Editing a nanobody against a Thermofilum DUF2250 domain-containing protein

The target, a DUF2250 domain-containing protein from Thermofilum: MEELEKILKRNDAESTLILDVLRALTVFGGSLWLSELGDAISRVRLGETGYVFDEKAVLKALKKLSSLGVVSLEEKVRASDKASGEKDFLIRLVSEEARRLLLGDPVINNYYSSIAKQGF

The starting nanobody, numbered sequentially along its chain: QVQLQESGGGLVQPGGSLRLSCTASESIKSIIIIGWYRQISGKERELVARIYSLPGGTDYSDSVKGRFTITRDNTKNTVYLQMNSLKRGDTAVYYCNAIIVESLRAEAIWGQGTQVTVSS

Computed backbone of the complex, before any changes:
């Protein structure tokens, strides 16, 4: 947990991606398929990510988060147009302490505010 | 479709208390945030308090900290706002708001509002 906090203070490309992964997991119910992660991050940031979504960098970030006990990664079959489904990775946020670090996050709060305004 | 039903507004003297209730018409399992906004006459709608599905996850505006308490009862699909030490500046229409998330889509649901008037 202290290691995650140190990573998030670095403000470099890797730490920004890690934070955005955690933001997306927090907003969208604590789990995401790897195939939806880029779209999820884009939605939370209202389309303004400021970086190119790179699968290699994402997998590195996810493996780091998994080694810290923050997420789990499981290869599973999800429903699709194919009768047997499609293989994908399910990412689950498993650390409640990490969830608490995201309470009050300004990017998440801005996202929620934008959604609230759509109702009025 | 989810609907929010508010109750508990009214007229109260300065220093008094009121408790607002907001009940969802359906299961709130997909509701990640529920809370209260208020609209003071002549001003934009502003956040008062909100509660996350994560236990202990609450957020209050600075103007109500220490005076208002938000709680959630998932078995009744209801959120309460206990308002103590009310001031004339708390006079507003109070709106219940929920954000529901399904498959990377977020939607805001609003109640009709309940008037709180603090007057001697």
């Amino acid at each position: 947990m202290e290691e995650l906090e140190k990573i998030l203070k670095r403000n470099d490309a890797e730490s920004t991606l890690i934070l955005d992964v955690l933001r997306a997991l927090t907003v969208f119910g604590g789990s995401l398929w790897l195939s939806e992660l880029g779209d999820a991050i884009s939605r939370v940031r209202l389309g303004e990510t400021g970086y190119v979504f790179d699968e290699k960098a994402v997998l590195k970030a996810l493996k780091k988060l998994s080694s810290l006990g923050v997420v789990s990664l499981e290869e599973k079959v999800r429903a699709s147009d194919k009768a047997s489904g499609e293989k994908d990775f399910l990412i689950r946020l498993v650390s409640e302490e990490a969830r608490r670090l995201l309470l009050g996050d300004p990017v998440i709060n801005n996202y929620y505010s934008s959604i609230a305004k759509q109702g009025f | 479709q989810v609907q929010l039903q508010e109750s508990g507004g009214g007229l109260v003297q300065p220093g008094g208390s009121l408790r607002l209730s907001c009940t969802a018409s359906e299961s709130i399992k997909s509701i990640i945030i529920i809370g209260w906004y208020r609209q003071i006459s002549g001003k934009e709608r502003e956040l008062v308090a909100r509660i996350y599905s994560l236990p202990g996850g609450t957020d209050y505006s600075d103007s109500v900290k220490g005076r208002f308490t938000i709680t959630r009862d998932n078995t009744k699909n209801t959120v309460y706002l206990q308002m103590n030490s009310l001031k004339r500046g708390d006079t507003a229409v109070y709106y219940c708001n929920a954000i529901i998330v399904e498959s990377l889509r977020a939607e805001a649901i609003w109640g009709q509002g309940t008037q709180v008037t603090v007057s001697s």

Every structure here, and every gain, loss or tie in binding, is a computed estimate rather than a measurement.

The first candidate makes the edit S103->G in the binder's CDR3, where serine has no steady contact with the target. What this produces is tighter predicted binding. G103 only grazes target F28, so the benefit may lie in glycine's backbone freedom. This design becomes the template for further edits.

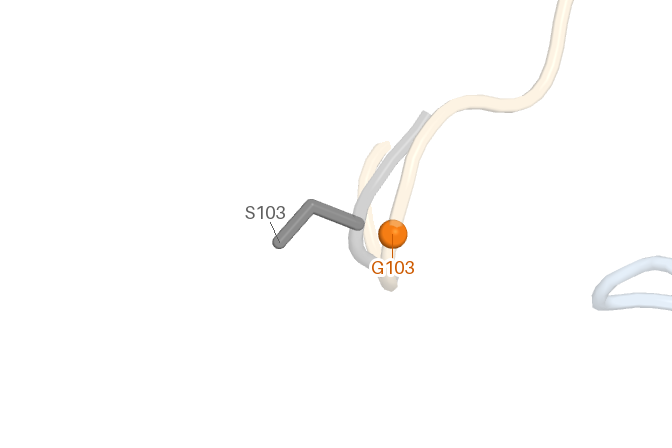
S103->G, with no target residue near enough to draw; close-ups show old side chains in gray, new ones in orange and target residues in blue. Each close-up shows one of several predicted models, with close polar atoms joined by dashes; the text follows the consensus of the predictions, so the two can differ.

Next comes I32->A + G57->R. In CDR1, I32 brushes target V27 and Y112, while G57 in CDR2 brushes target L103. The predicted effect on binding is neutral. R57 now rests against L103, but binder Y52 loses its contact there, possibly an even trade. The template stays.

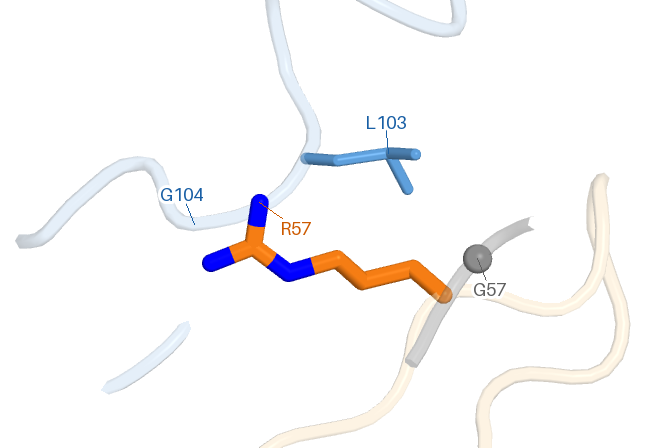
G57->R beside target L103 and G104.

In Y52->I + V101->I, the CDR2 tyrosine being replaced lies against target L103, and the CDR3 valine against target F28. The modelled effect is favorable. I52 packs on target Y112, I101 stays on F28, and binder R50 gains a hydrogen bond to target S113. Branched aliphatic side chains plausibly suit these aromatic surfaces, though neither edit can be credited alone. Both enter the template.

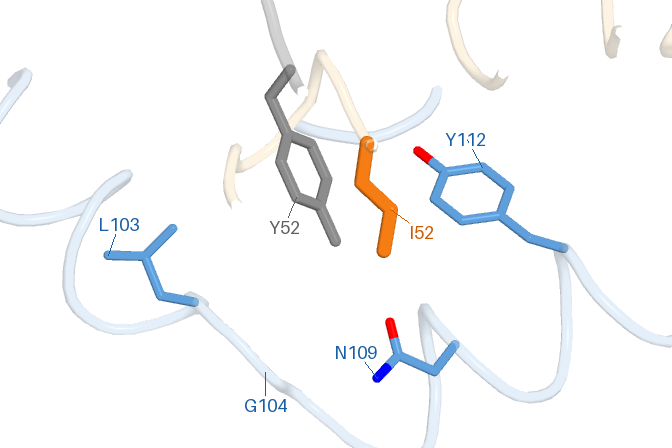
Y52->I among target L103, G104, N109 and Y112.

P55->E replaces a CDR2 proline nestled against target T26, L102, L103 and I108. This candidate is predicted to bind about as strongly as the template. E55 leaves that largely hydrophobic patch and sits near the like charge of target E96, and binder L54 loses its backbone hydrogen bond to target Y112. The contacts do not explain why this is tolerated. Proline is retained.

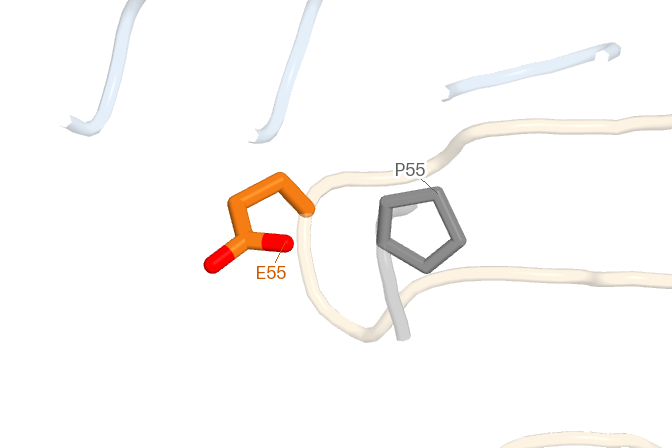
P55->E, with no target residue near enough to draw.

I33->V + P55->L changes the same proline along with a CDR1 isoleucine that rests on target Y112. The computed binding call is a loss. V33 still reaches Y112, but L55 trades proline's patch for target R100, and L54's backbone bond is lost. Leucine may fit the site poorly, although the paired edit leaves the blame uncertain.

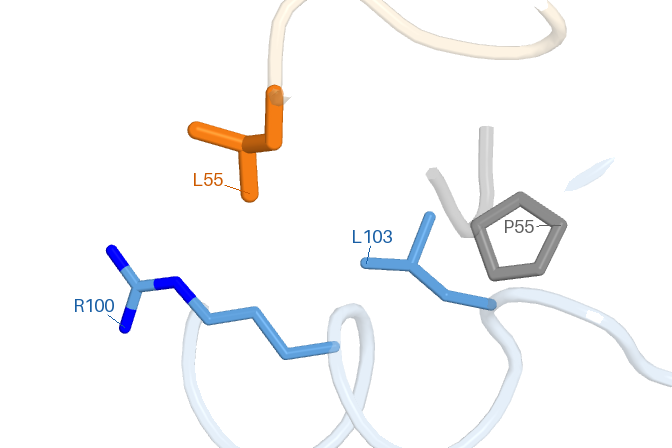
P55->L near target R100 and L103.

P55->F puts an aromatic ring in place of the proline that touches target T26, L102, L103 and I108. What results is weaker predicted binding. F55 meets only T26 and R99 of the target, and the neighboring backbone bond again disappears. Greater hydrophobic bulk seems no substitute for proline's compact shape.

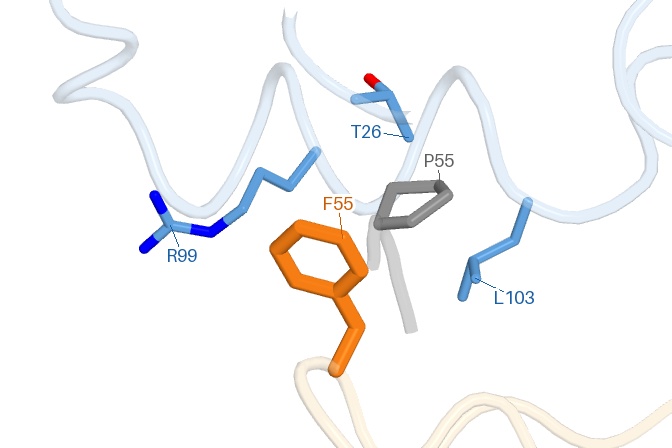
P55->F with target T26, R99 and L103.

R50->Q alters a CDR2 arginine that hydrogen-bonds to target S113 and to the backbone of target N109. The predicted effect is strongly negative. Q50 makes neither bond and merely grazes target A116, and the binder shifts, taking its I33 off Y112. The shorter, neutral glutamine probably cannot reach arginine's partners.

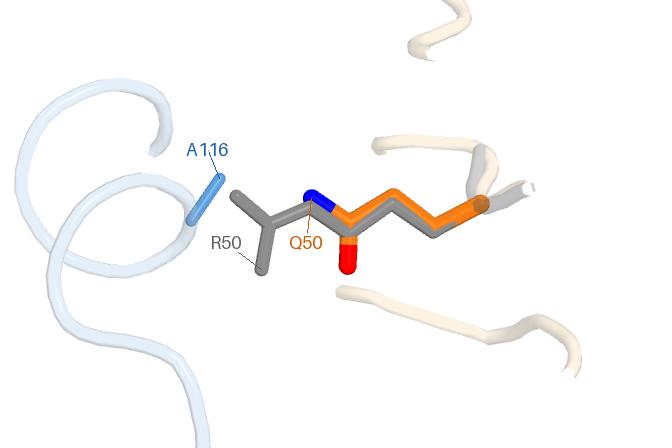
R50->Q near target A116.

R50->K keeps a positive charge at the position bonded to target N109 and S113. The modelled effect is highly detrimental. K50 makes only faint contact with S113, and binder P55 loses target I108. Charge alone appears insufficient: arginine's flat guanidinium group can donate hydrogen bonds across a wider span than lysine's amine.

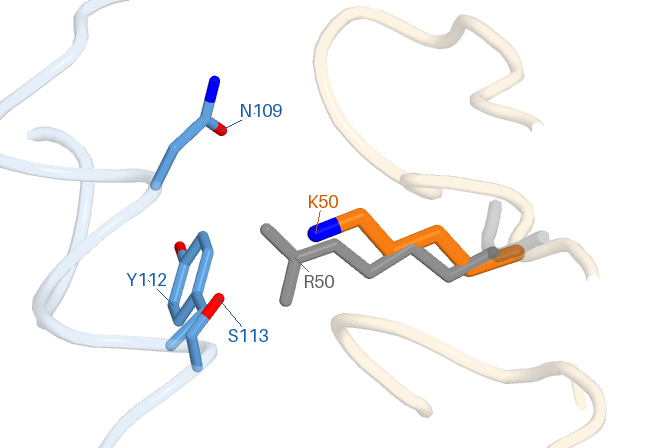
R50->K with target N109, Y112 and S113.

L54->T changes a CDR2 leucine that lies against target T26 and bonds through its backbone to target Y112. This candidate is expected to bind about as well as the template. T54 keeps both interactions and adds a hydrogen bond to the T26 backbone. Leucine's bulk seems dispensable, and the new bond may only repay the cost of stripping water from a hydroxyl. The edit is not kept.

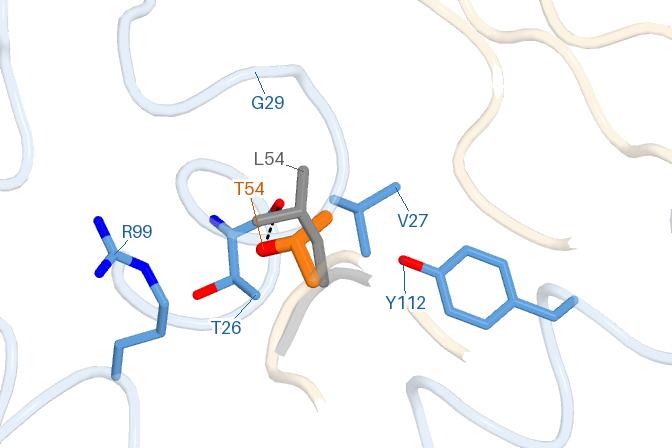
L54->T among target T26, V27, G29, R99 and Y112.

L54->H + N97->Y + G103->S + A106->Y pairs a change at that leucine with changes in CDR3, where N97 brushes target A116, G103 brushes F28 and A106 rests on I115. The computed call is a large loss. The binder shifts: H54 bonds to target N109, Y97 meets target F120, and framework R45 loses F120. The added rings may not fit the former arrangement, and restoring S103 undoes an earlier gain, but these effects cannot be separated.

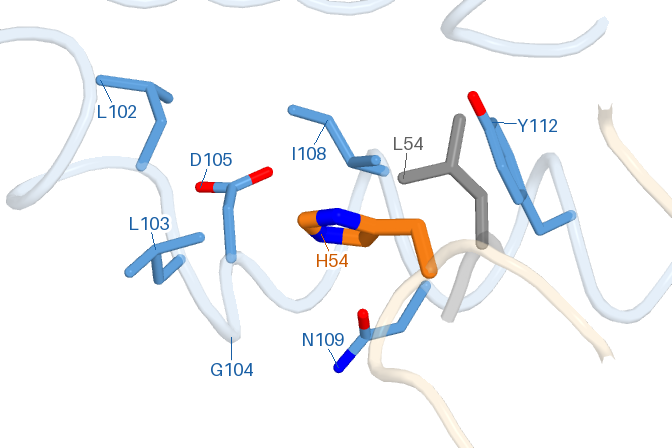
L54->H amid target L102, L103, I108, N109 and Y112.

Next is G57->L + I99->L + I101->Y + A106->P. G57 lightly touches target L103, and in CDR3, I99 packs on Y112 and I115, I101 on F28 and A106 on I115. What this produces is much weaker predicted binding. The model finds no reliable placement for the binder, so there are no contacts to explain the result. Reshaping several CDR3 contact residues at once may be too disruptive.

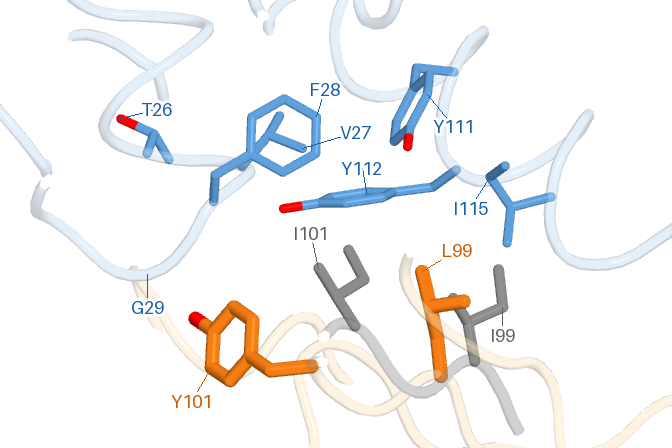
I101->Y and I99->L near target V27, F28, Y111, Y112 and I115.

In I32->M + P55->I + G103->M + L104->Y, I32 starts on target Y112, P55 in its patch and G103 beside target F28. CDR3's L104 lies against target F28, D39, A40 and R43, with a backbone bond to R43. The predicted effect is sharply negative. Neither methionine finds a steady partner, I55 keeps only T26 and L103, and Y104 gains a hydrogen bond to target E36 but loses the one to R43. The losses probably outweigh that gain, with no single edit identifiable as the cause.

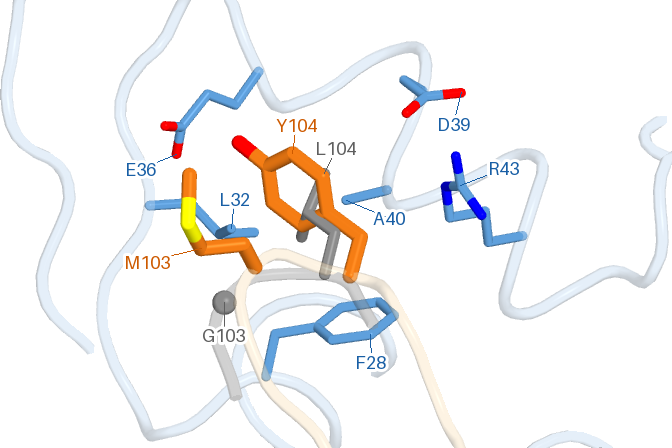
L104->Y and G103->M with target F28, L32, E36, D39, A40 and R43.

I52->S + P55->T replaces the binder's isoleucine on target Y112 and its proline on the adjacent patch. The modelled effect is detrimental. S52 has no lasting contact, T55 retains only target L103, and L54 loses its hold on T26 and Y112. Small polar side chains likely cover this hydrophobic surface poorly.

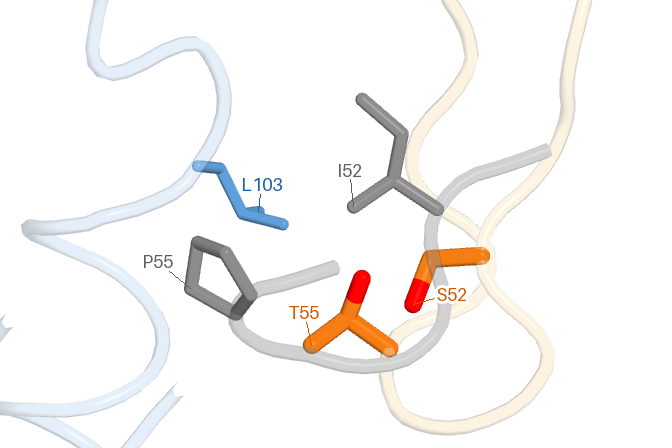
P55->T and I52->S near target L103.

I99->R introduces a charge where CDR3 packs on target Y112 and I115. This candidate is predicted to bind far more weakly than the template. R99 of the binder hydrogen-bonds to target Q118 and the I115 backbone, but leaves Y112, and the binder shifts, breaking R50's bond to S113. The new polar contacts appear to be a poor exchange for the original fit.

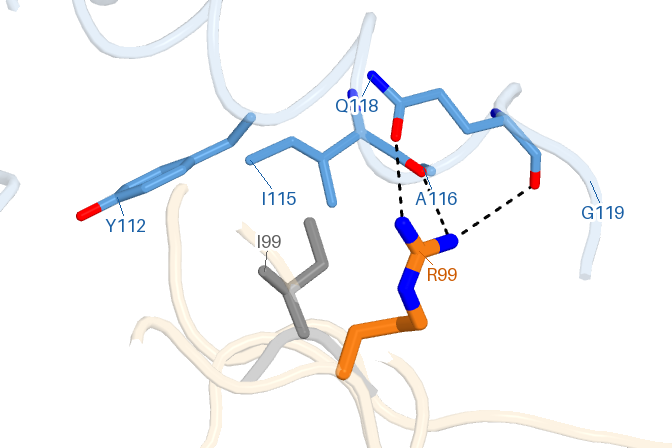
I99->R with target Y112, I115, A116, Q118 and G119.

I32->N + I52->M changes two binder isoleucines that both rest on target Y112. The computed binding call is essentially no change. M52 stays on Y112 while N32 only skims it, and binder L54 moves from T26 and Y112 to target R99 and L103. Methionine may preserve enough hydrophobic cover, and position 32 seems forgiving. The template stands.

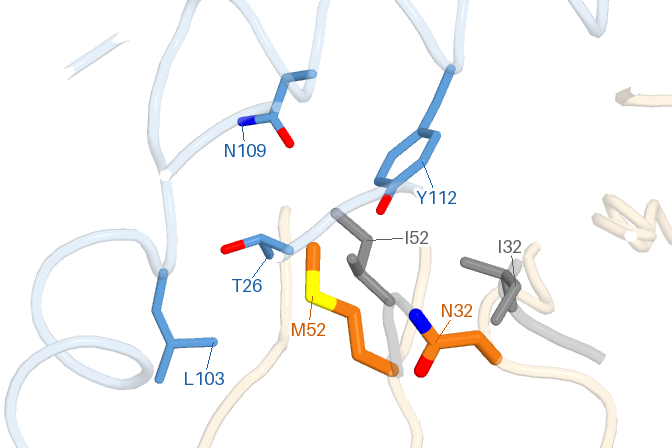
I52->M and I32->N near target T26, L103, N109 and Y112.

P55->I + G57->Y edits the CDR2 proline on target T26, L102, L103 and I108 and the glycine beside L103. What results is weaker predicted binding. Y57 lies on target L103 and G104, but I55 keeps only L103, and L54 loses its packing and backbone bond. The tyrosine apparently cannot make up for the altered seating of the loop.

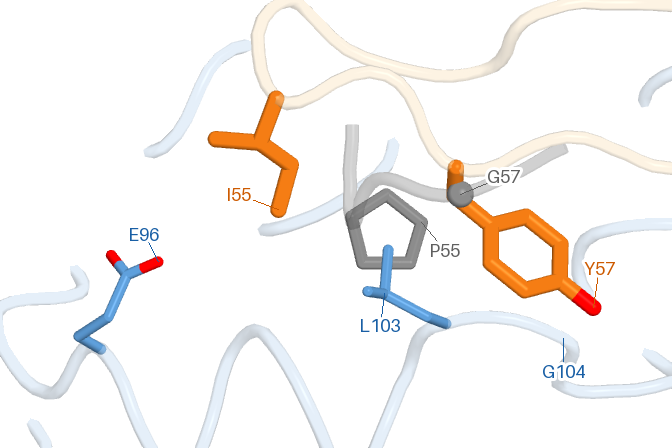
P55->I and G57->Y near target E96, L103 and G104.

R50->L sets a hydrophobic side chain in place of the arginine bonded to target N109 and S113. The predicted effect is strongly negative. L50 makes no stable contact, and framework Y37 comes away from target A116 and F120. Leucine's side chain cannot hydrogen-bond, which suggests again that those bonds help position the binder.

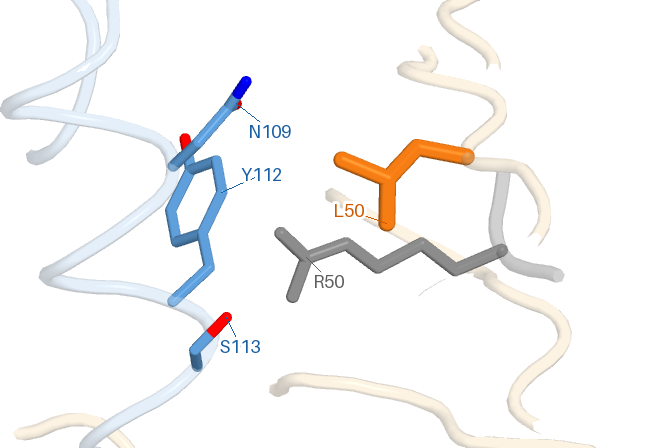
R50->L with target N109, Y112 and S113.

The next candidate is I33->V + L54->A + G103->E + R105->N. I33 rests on target Y112, L54 engages T26 and Y112, G103 grazes F28, and R105 in CDR3 has no steady partner. The modelled effect is favorable. V33 and A54 preserve their predecessors' contacts, N105 brushes target R43, and binder I32 gains target V27. Smaller side chains may let the loops settle, and losing R105 may ease repulsion from R43, but E103 sits near the like charge of target E36, so the contacts explain the gain only partly. All four edits enter the template.

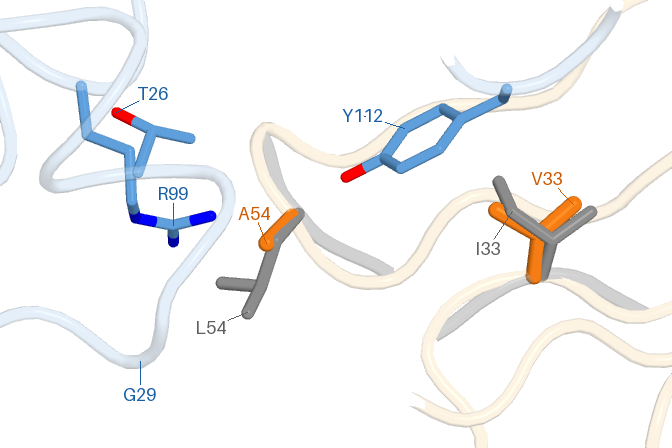
L54->A and I33->V with target T26, G29, R99 and Y112.

R50->K is tried on this template, where arginine still bonds to target N109 and S113. The candidate is predicted to bind far more weakly. K50 bonds instead to the backbone of target A116, and the binder shifts, taking V33 off Y112. Lysine seems unable to hold arginine's arrangement in this background either.

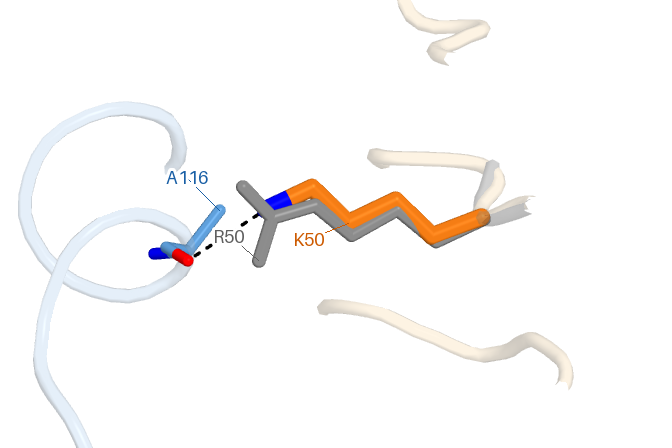
R50->K near target A116.

The best design overall carries I33->V + Y52->I + L54->A + V101->I + S103->E + R105->N. It is predicted to bind far better than the starting nanobody, with a confidently modelled interface.

Its sequence is: QVQLQESGGGLVQPGGSLRLSCTASESIKSIIVIGWYRQISGKERELVARIISAPGGTDYSDSVKGRFTITRDNTKNTVYLQMNSLKRGDTAVYYCNAIIIEELNAEAIWGQGTQVTVSS

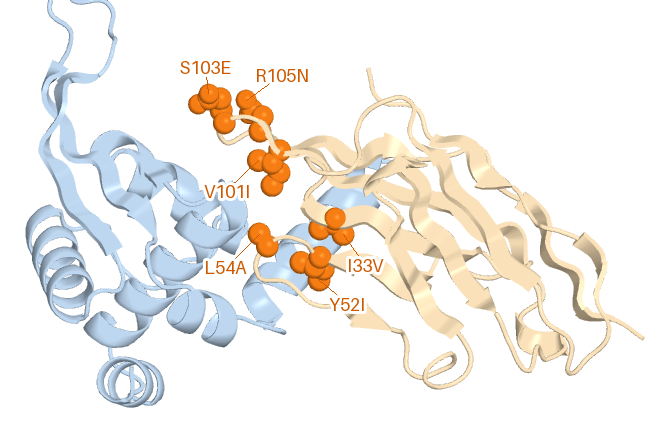
The final complex, with the target in pale blue, the binder in pale orange and the side chains that differ from the start as orange spheres.

For this target, the predictions favor arginine at binder position 50, bonded to target N109 and S113; glutamine, lysine and leucine all cost heavily. They favor aliphatic side chains at binder positions 33, 52 and 99 around target Y112, with position 32 more tolerant. In CDR2, the preferred arrangement has P55 against target T26, L102, L103 and I108, and position 54 bonding to Y112 through its backbone, with no need for a large side chain. In CDR3, I101 and L104 cover target F28, and L104 also bonds to R43. Small A106 and A108 lie on target I115, while framework Y37, R45 and W110 cover the stretch from target A116 to F120.

The predictions disfavor arginine at binder position 99, larger hydrophobic replacements for P55, although glutamate is tolerated there, and several bulky CDR3 edits made together. New hydrogen bonds bring no predicted benefit when they come with a shift that pulls the binder's existing contacts off Y112.